A tyrosine on a loop, with a phenylalanine beside it, marks one end of this site on a plasmid stabilization protein from Campylobacterales. From there the surface runs across strands bearing aliphatic and charged side chains.

The target sequence is: MLDKIVRSSEFKDNLSKILLYIAKDSKNRANSFKNSLKKELDELTFMPLKYRQSIYFNQENIRDFIFKGYCIPYVIDEINERVILLDIIKWEKR

The starting binder, an 88-residue helical miniprotein, is: DDDLEIVLAALDRLLKTRDPEERQRLLERAARVLFRKHPAFARSGGKGDLSQYSPKTRMRIKRSYAILRVYAEENPRLAALMREIVAQ

This is the structural model for those sequences.
């Protein structure tokens, strides 16, 4: 059904910053983070409703994926057969 | 915030509509309302200070903007509109 994942500029920029931050402590942890994230995101074209609906929108096609303390908001643009990754940010609820 | 609810409703309907002309109108409506409500945030390219708003409202503004930015990357009319609003 869904054809591809679109990575926004904000997602790409912030992921780069996060990977650099982790790599300062350990390149192995940064690589593991990157590879695990890629694996989970690749599944979204197959299972786009896997993660829960955003608490900020009343719309089932706008969702939040929480991964290792980060939040990745995404949109299921079903009409254009794609998932759009909007951002990756530190997950804080306070 | 009534203006933010207009933005959210437009984006919600965008995801449910197949008509390209209606999708364009919804994108343009959302952009106009969001950018006029938050001009300093829009002028900074989404980096502006939103600390005056509750955490929930900040996330709604940021995510609405993020959605519009992604669509603008593939929608020259929307991109031109967003630049025009920022220039005013």
């Amino acid at each position: 059904m869904l054809d591809k994942i679109v990575r926004s500029s904000e997602f790409k920029d912030n992921l780069s910053k996060i990977l650099l931050y982790i790599a300062k402590d350990s390149k192995n942890r940064a690589n593991s983070f990157k590879n695990s994230l890629k694996k989970e995101l690749d599944e979204l074209t197959f299972m786009p409703l896997k993660y829960r609906q955003s608490i900020y929108f009343n719309q089932e096609n706008i969702r939040d994926f929480i991964f290792k303390g980060y939040c990745i908001p995404y949109v299921i643009d079903e009409i254009n057969e794609r998932v759009i990754l909007l951002d990756i940010i530190k997950w804080e609820k306070r | 915030d009534d203006d933010l609810e207009i933005v959210l409703a437009a984006l919600d309907r965008l995801l449910k509509t197949r008509d390209p002309e209606e999708r364009q109108r919804l994108l343009e409506r959302a952009a106009r309302v969001l950018f006029r409500k938050h001009p300093a945030f829009a002028r900074s390219g989404g980096k502006g200070d939103l600390s005056q708003y509750s955490p929930k409202t900040r996330m709604r503004i940021k995510r609405s903007y993020a959605i519009l930015r992604v669509y603008a990357e593939e929608n020259p009319r929307l991109a031109a509109l967003m630049r025009e609003i920022v220039a005013q």

All structures and outcomes here are computed, and none has been measured. The binder meets the target mainly through helices 1 and 4. Each variant is built on the incumbent, the best design so far, and compared with it. Replacements are always in the binder, and the residues they contact are the target's.

## K47R+K56R

K47, in a loop, has no stable contact, while K56 in helix 4 rests on target Y56. The predicted association is on par with the incumbent's, which is retained. R47 stays free, and R56 keeps the packing and adds a hydrogen bond to the I55 backbone. Both replacements conserve charge and apparently change little.

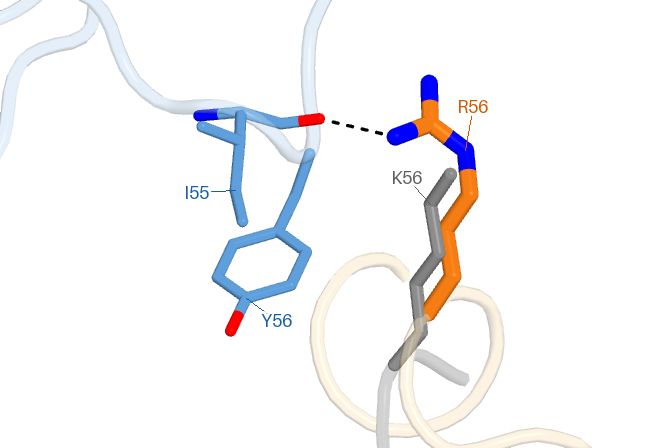
K56R beside target I55 and Y56, with the old side chain gray, the new one orange and target residues blue. These views use one predicted model apiece and draw its polar contacts as dashes; the text goes by what most predictions agree on, which may be fewer bonds.

## R63N+A66P

In helix 4, R63 lies against Y56, F57 and P73 and makes polar contacts with S54 and D64; A66 touches L86. The pair is predicted to grip less firmly. N63 contacts F57, P73 and L86 but gives up Y56 and both polar partners, while P66 touches E10 and L86. Those losses, or proline straining the helix, could be responsible.

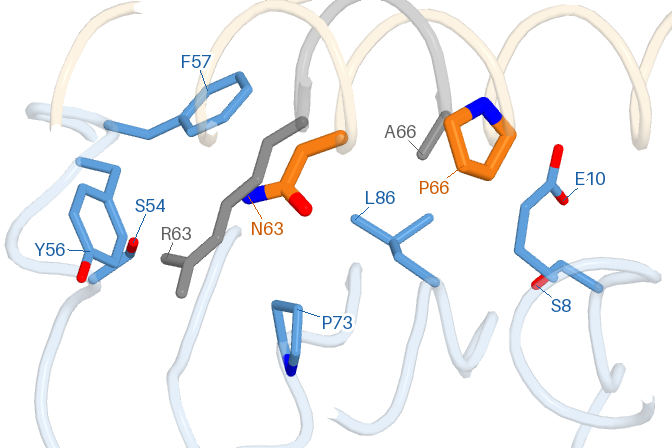
R63N+A66P with target Y56, F57, P73 and L86.

## K16Y+S64W

K16 in helix 1 grazes Q59 and I79, and S64 in helix 4 grazes F57. The computed result is a setback. Y16 remains peripheral and W64 packs against F57. Tryptophan may be too bulky here, though the contacts offer no clear explanation.

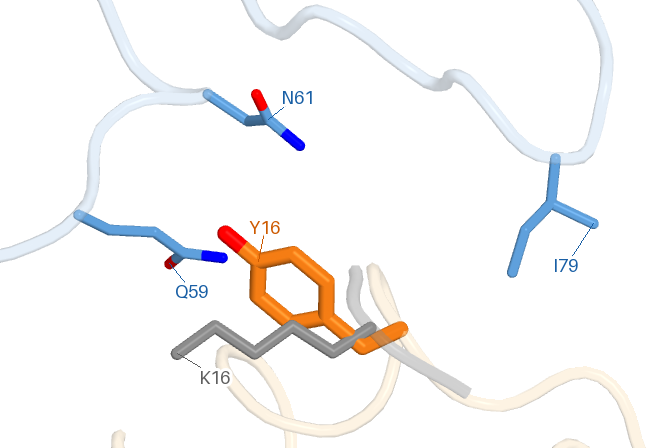
K16Y near target Q59, N61 and I79.

## R23F+I67T

R23 in helix 2 forms a salt bridge with D77, and I67 in helix 4 sits on V75 and L86. This sequence is predicted to bind far more loosely. F23 finds no steady partner, and the smaller, polar T67 scarcely reaches the hydrophobic pair. Either loss could account for the decline.

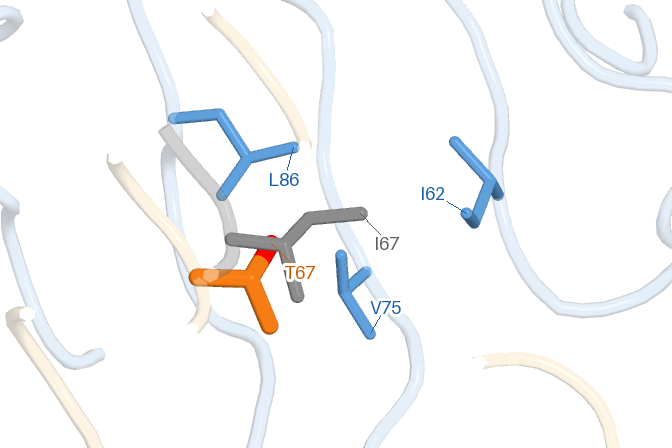
I67T facing target I62, V75 and L86.

## L15F

L15 in helix 1 contacts Q59, I62 and V75. The modelled interface becomes neither stronger nor weaker, so leucine stays. F15 keeps I62 and V75 and trades Q59 for N61, suggesting room for either hydrophobic side chain.

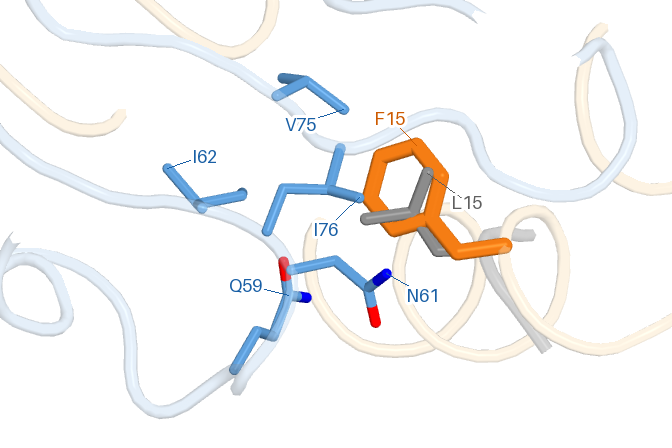
L15F among target Q59, N61, I62 and V75.

## L8F+L15F

The same replacement of L15 is joined by one at L8, which rests on F57 from helix 1. The predicted association is disfavored. F8 loses F57, and F15 retains only V75. Since L15F alone is neutral, the cost probably comes from L8F or from accommodating both rings together.

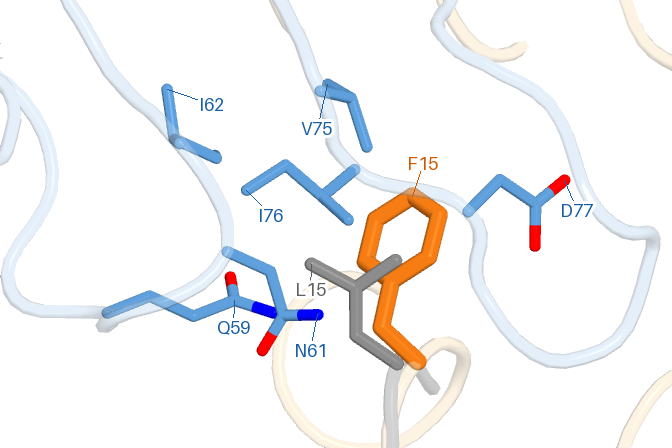
L15F with target I62, V75 and neighboring residues.

## Y65F+A66T

In helix 4, Y65 has no stable target contact and A66 touches L86. The resulting binder is predicted to grip more firmly and becomes the incumbent. F65 still makes no contact, whereas T66 keeps L86 and both packs against and hydrogen-bonds to E10. Threonine's methyl and hydroxyl plausibly suit this mixed surface, although neither replacement is tested alone.

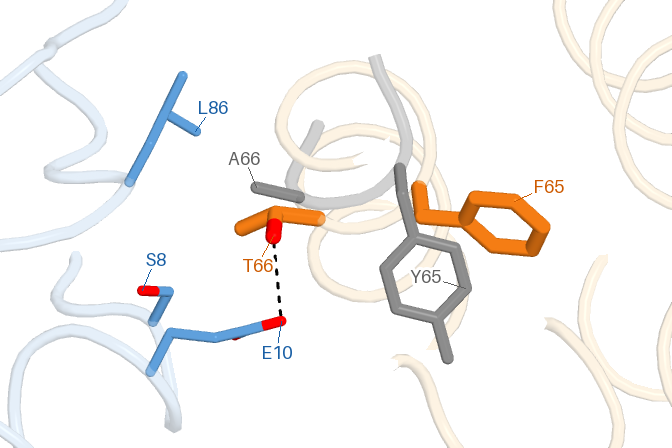
Y65F+A66T with target S8, E10 and L86.

## R60Y+V70Y

R60 in helix 4 lies on Y56 and hydrogen-bonds to its backbone; V70, further along, contacts S8 and I84. The prediction is a large setback. Y60 extends to F57 and Y70 to V6 and R82, but binder R63 loses S54 and F57. The two rings may disturb the seating of the helix despite their added contacts.

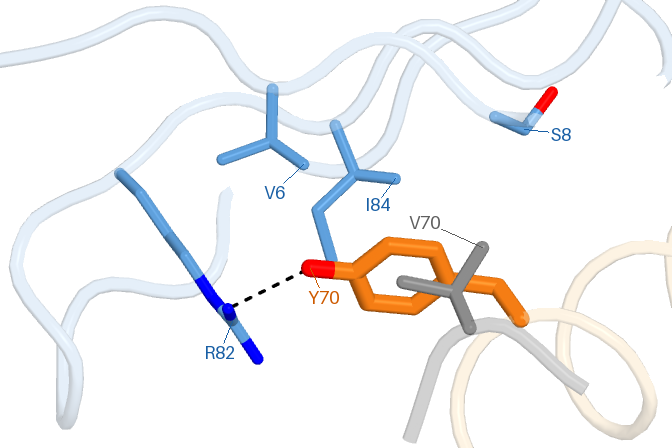
V70Y among target V6, S8, R82 and I84.

## L8T+E74R

L8 touches F57, and E74 in helix 4 forms a salt bridge with R82. This sequence is expected to bind more loosely. T8 makes no steady contact, and R74 puts a positive charge beside R82. Lost packing and repulsion are both plausible causes.

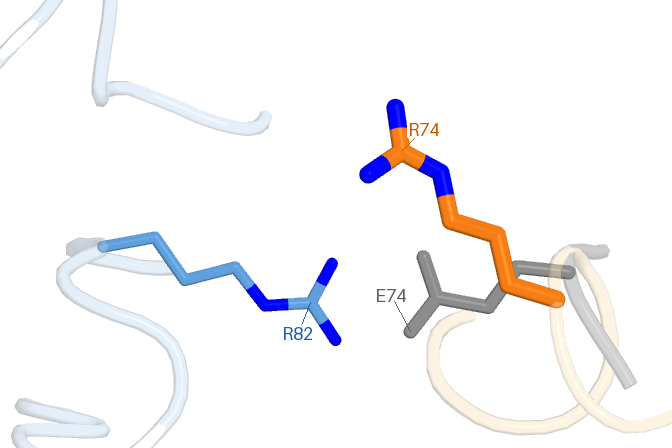
E74R next to target R82.

## D12A

D12 in helix 1 packs against Q59 and hydrogen-bonds to it. The modelled interface becomes stronger, and this variant takes over as incumbent. A12 keeps the packing without the bond, and binder L15 regains contact with Q59. Alanine may help by stabilizing the helix and removing a charge that is costly to bury.

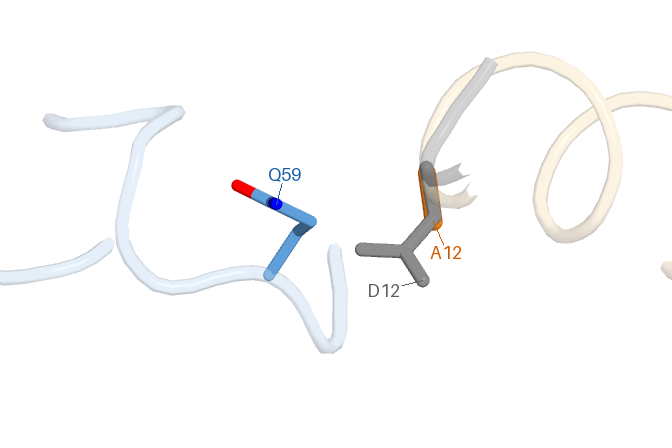
D12A beside target Q59.

## K56E+I67V

K56 rests on target Y56, and I67 on V75 and L86. The predicted association is strongly disfavored. E56 preserves its packing, but V67, one carbon shorter, loses V75. As with I67T, an underfilled hydrophobic patch is a likely cause, though the charge reversal may contribute.

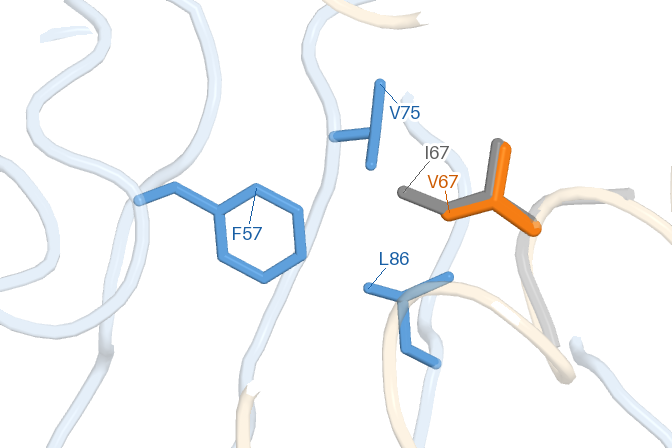
I67V with target F57, V75 and L86.

## Y71R

Y71 in helix 4 hydrogen-bonds to D77 and packs against D77 and I84. Arginine yields a binder predicted to grip far less firmly. R71 forms a salt bridge with D77 but loses the packing and approaches R82, whose repulsion probably outweighs the new pairing.

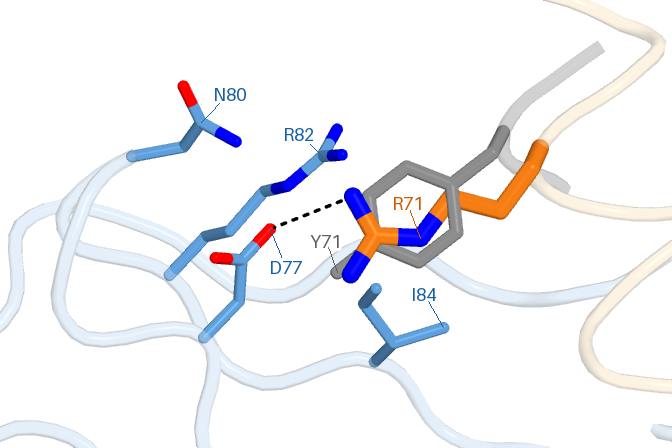
Y71R among target D77, N80, R82 and I84.

## Y71N

The same tyrosine, with its contacts to D77 and I84, is replaced by asparagine. The computed change is neutral, and tyrosine stays. N71 gives up both partners and hydrogen-bonds to R82. The ring thus seems dispensable, which supports charge as arginine's main liability.

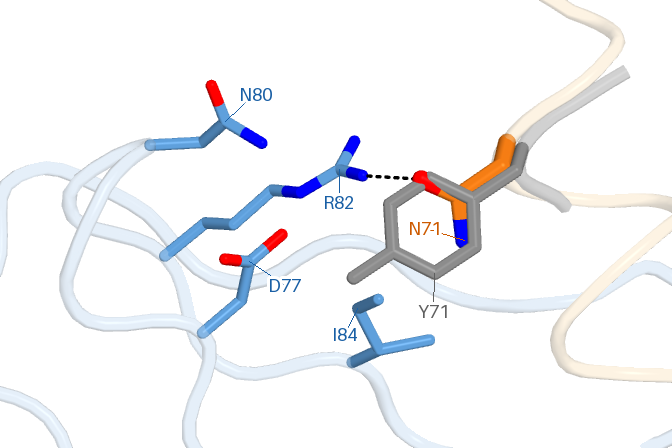
Y71N among target D77, N80, R82 and I84.

## R63S+F65L

R63 covers Y56, F57 and P73 and pairs with D64, while F65 has no stable target contact. This sequence is predicted to bind more loosely. S63 reaches only F57, and L65 remains free. As with asparagine, a short polar residue at 63 probably leaves the aromatic patch poorly covered, though F65L may share the cost.

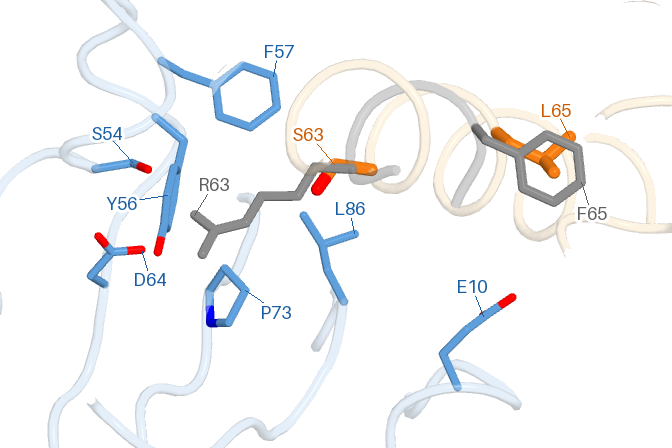
R63S+F65L with target Y56, F57, D64 and P73.

## A12P+R23Q

A12 touches Q59, and R23 now only brushes I79. The modelled interface becomes much weaker. P12 contacts F57, Q59 and I62, and Q23 packs on I79, but binder L8, L15 and R18 each lose a partner. Proline may distort helix 1, although the loss of R23 cannot be excluded as a cause.

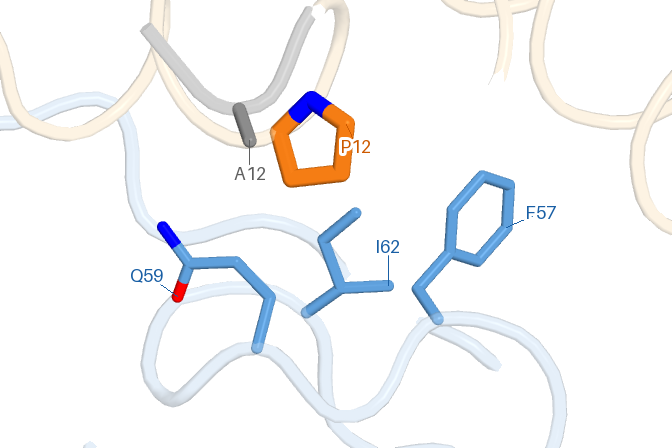
A12P with target F57, Q59 and I62.

## R63L+E73R

R63 packs against Y56, F57 and P73 and pairs with D64; E73, also in helix 4, has no stable contact in the incumbent. The predicted association is favored, and both replacements are carried forward. L63 gives up the salt bridge, keeps all three packing partners and adds L86, while R73 hydrogen-bonds to the R7 backbone. Leucine appears well matched to this nonpolar patch, but the credit cannot be divided.

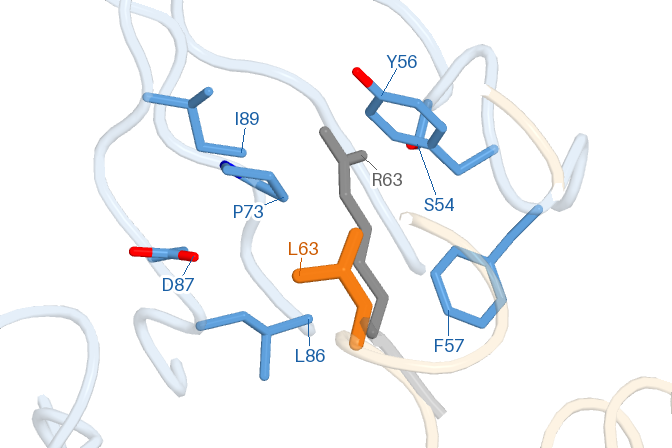
R63L among target Y56, F57, P73 and L86.

## K16M

K16 lightly touches N61 and I79. Methionine yields a binder predicted to grip just as firmly, and is not adopted. M16 merely grazes Q59, consistent with a position at the margin of the interface.

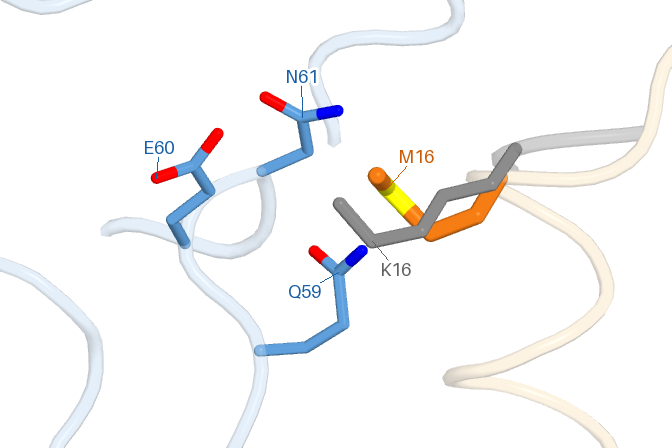
K16M near target Q59, E60 and N61.

## K56L

K56 now hydrogen-bonds to the I55 backbone. The prediction is a neutral change, so lysine stays. L56 exchanges that bond for packing on target Y56, suggesting that a positive charge is not required here.

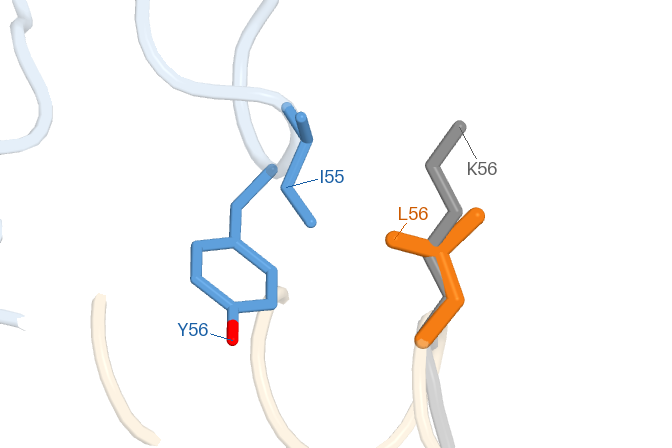
K56L beside target I55 and Y56.

## R60Y

R60 packs against Y56 and hydrogen-bonds to its backbone. With tyrosine here, the sequence is predicted to bind more loosely and is set aside. Y60 keeps both interactions, although binder K56 loses its bond to I55. The contacts explain little, but the result suggests that R60Y contributes to the setback of R60Y+V70Y.

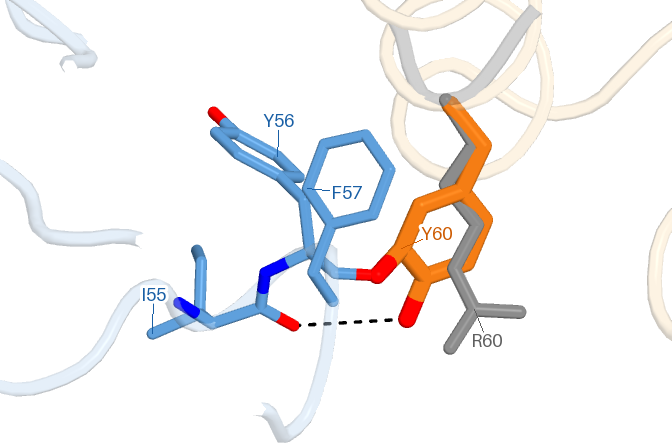
R60Y with target I55, Y56 and F57.

## What the target favors

The best design carries D12A+R63L+Y65F+A66T+E73R and is predicted to bind far better than the starting binder, through a confidently modelled interface.

Its sequence is: DDDLEIVLAALARLLKTRDPEERQRLLERAARVLFRKHPAFARSGGKGDLSQYSPKTRMRIKLSFTILRVYARENPRLAALMREIVAQ

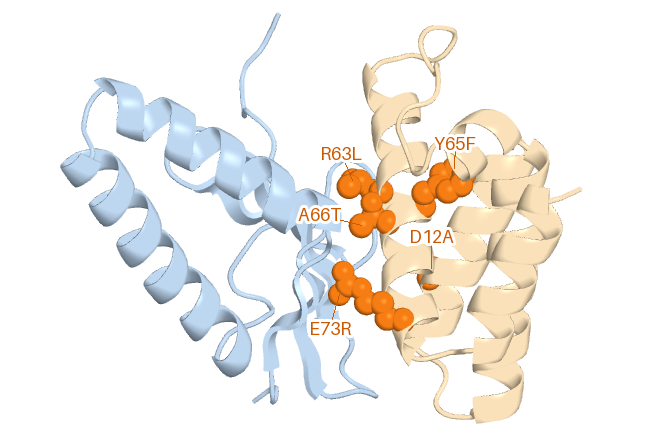
The final complex, with the target pale blue, the binder pale orange and side chains that differ from the start as orange spheres.

The predictions favor hydrophobic coverage of target Y56, F57, P73, V75 and L86, supplied chiefly by leucine at binder position 63 and isoleucine at 67. Helix 1 supports this with leucine at 8, leucine or phenylalanine at 15, and alanine rather than aspartate at 12.

Around that core, the favored design has binder R60 on the Y56 backbone, V70 on I84, T66 and R69 toward E10, R73 on the R7 backbone, and E74 opposite R82. Position 71 accepts tyrosine or asparagine, while 16 and 56 tolerate some variation. Several of these preferences rest on paired replacements and remain provisional.

The predictions disfavor arginine near target R82 and tyrosine at binder position 60. Less conclusively, they argue against short polar residues at 63, smaller residues at 67, replacement of R23, proline in the contacting helices, and large rings at 8, 64 or 70.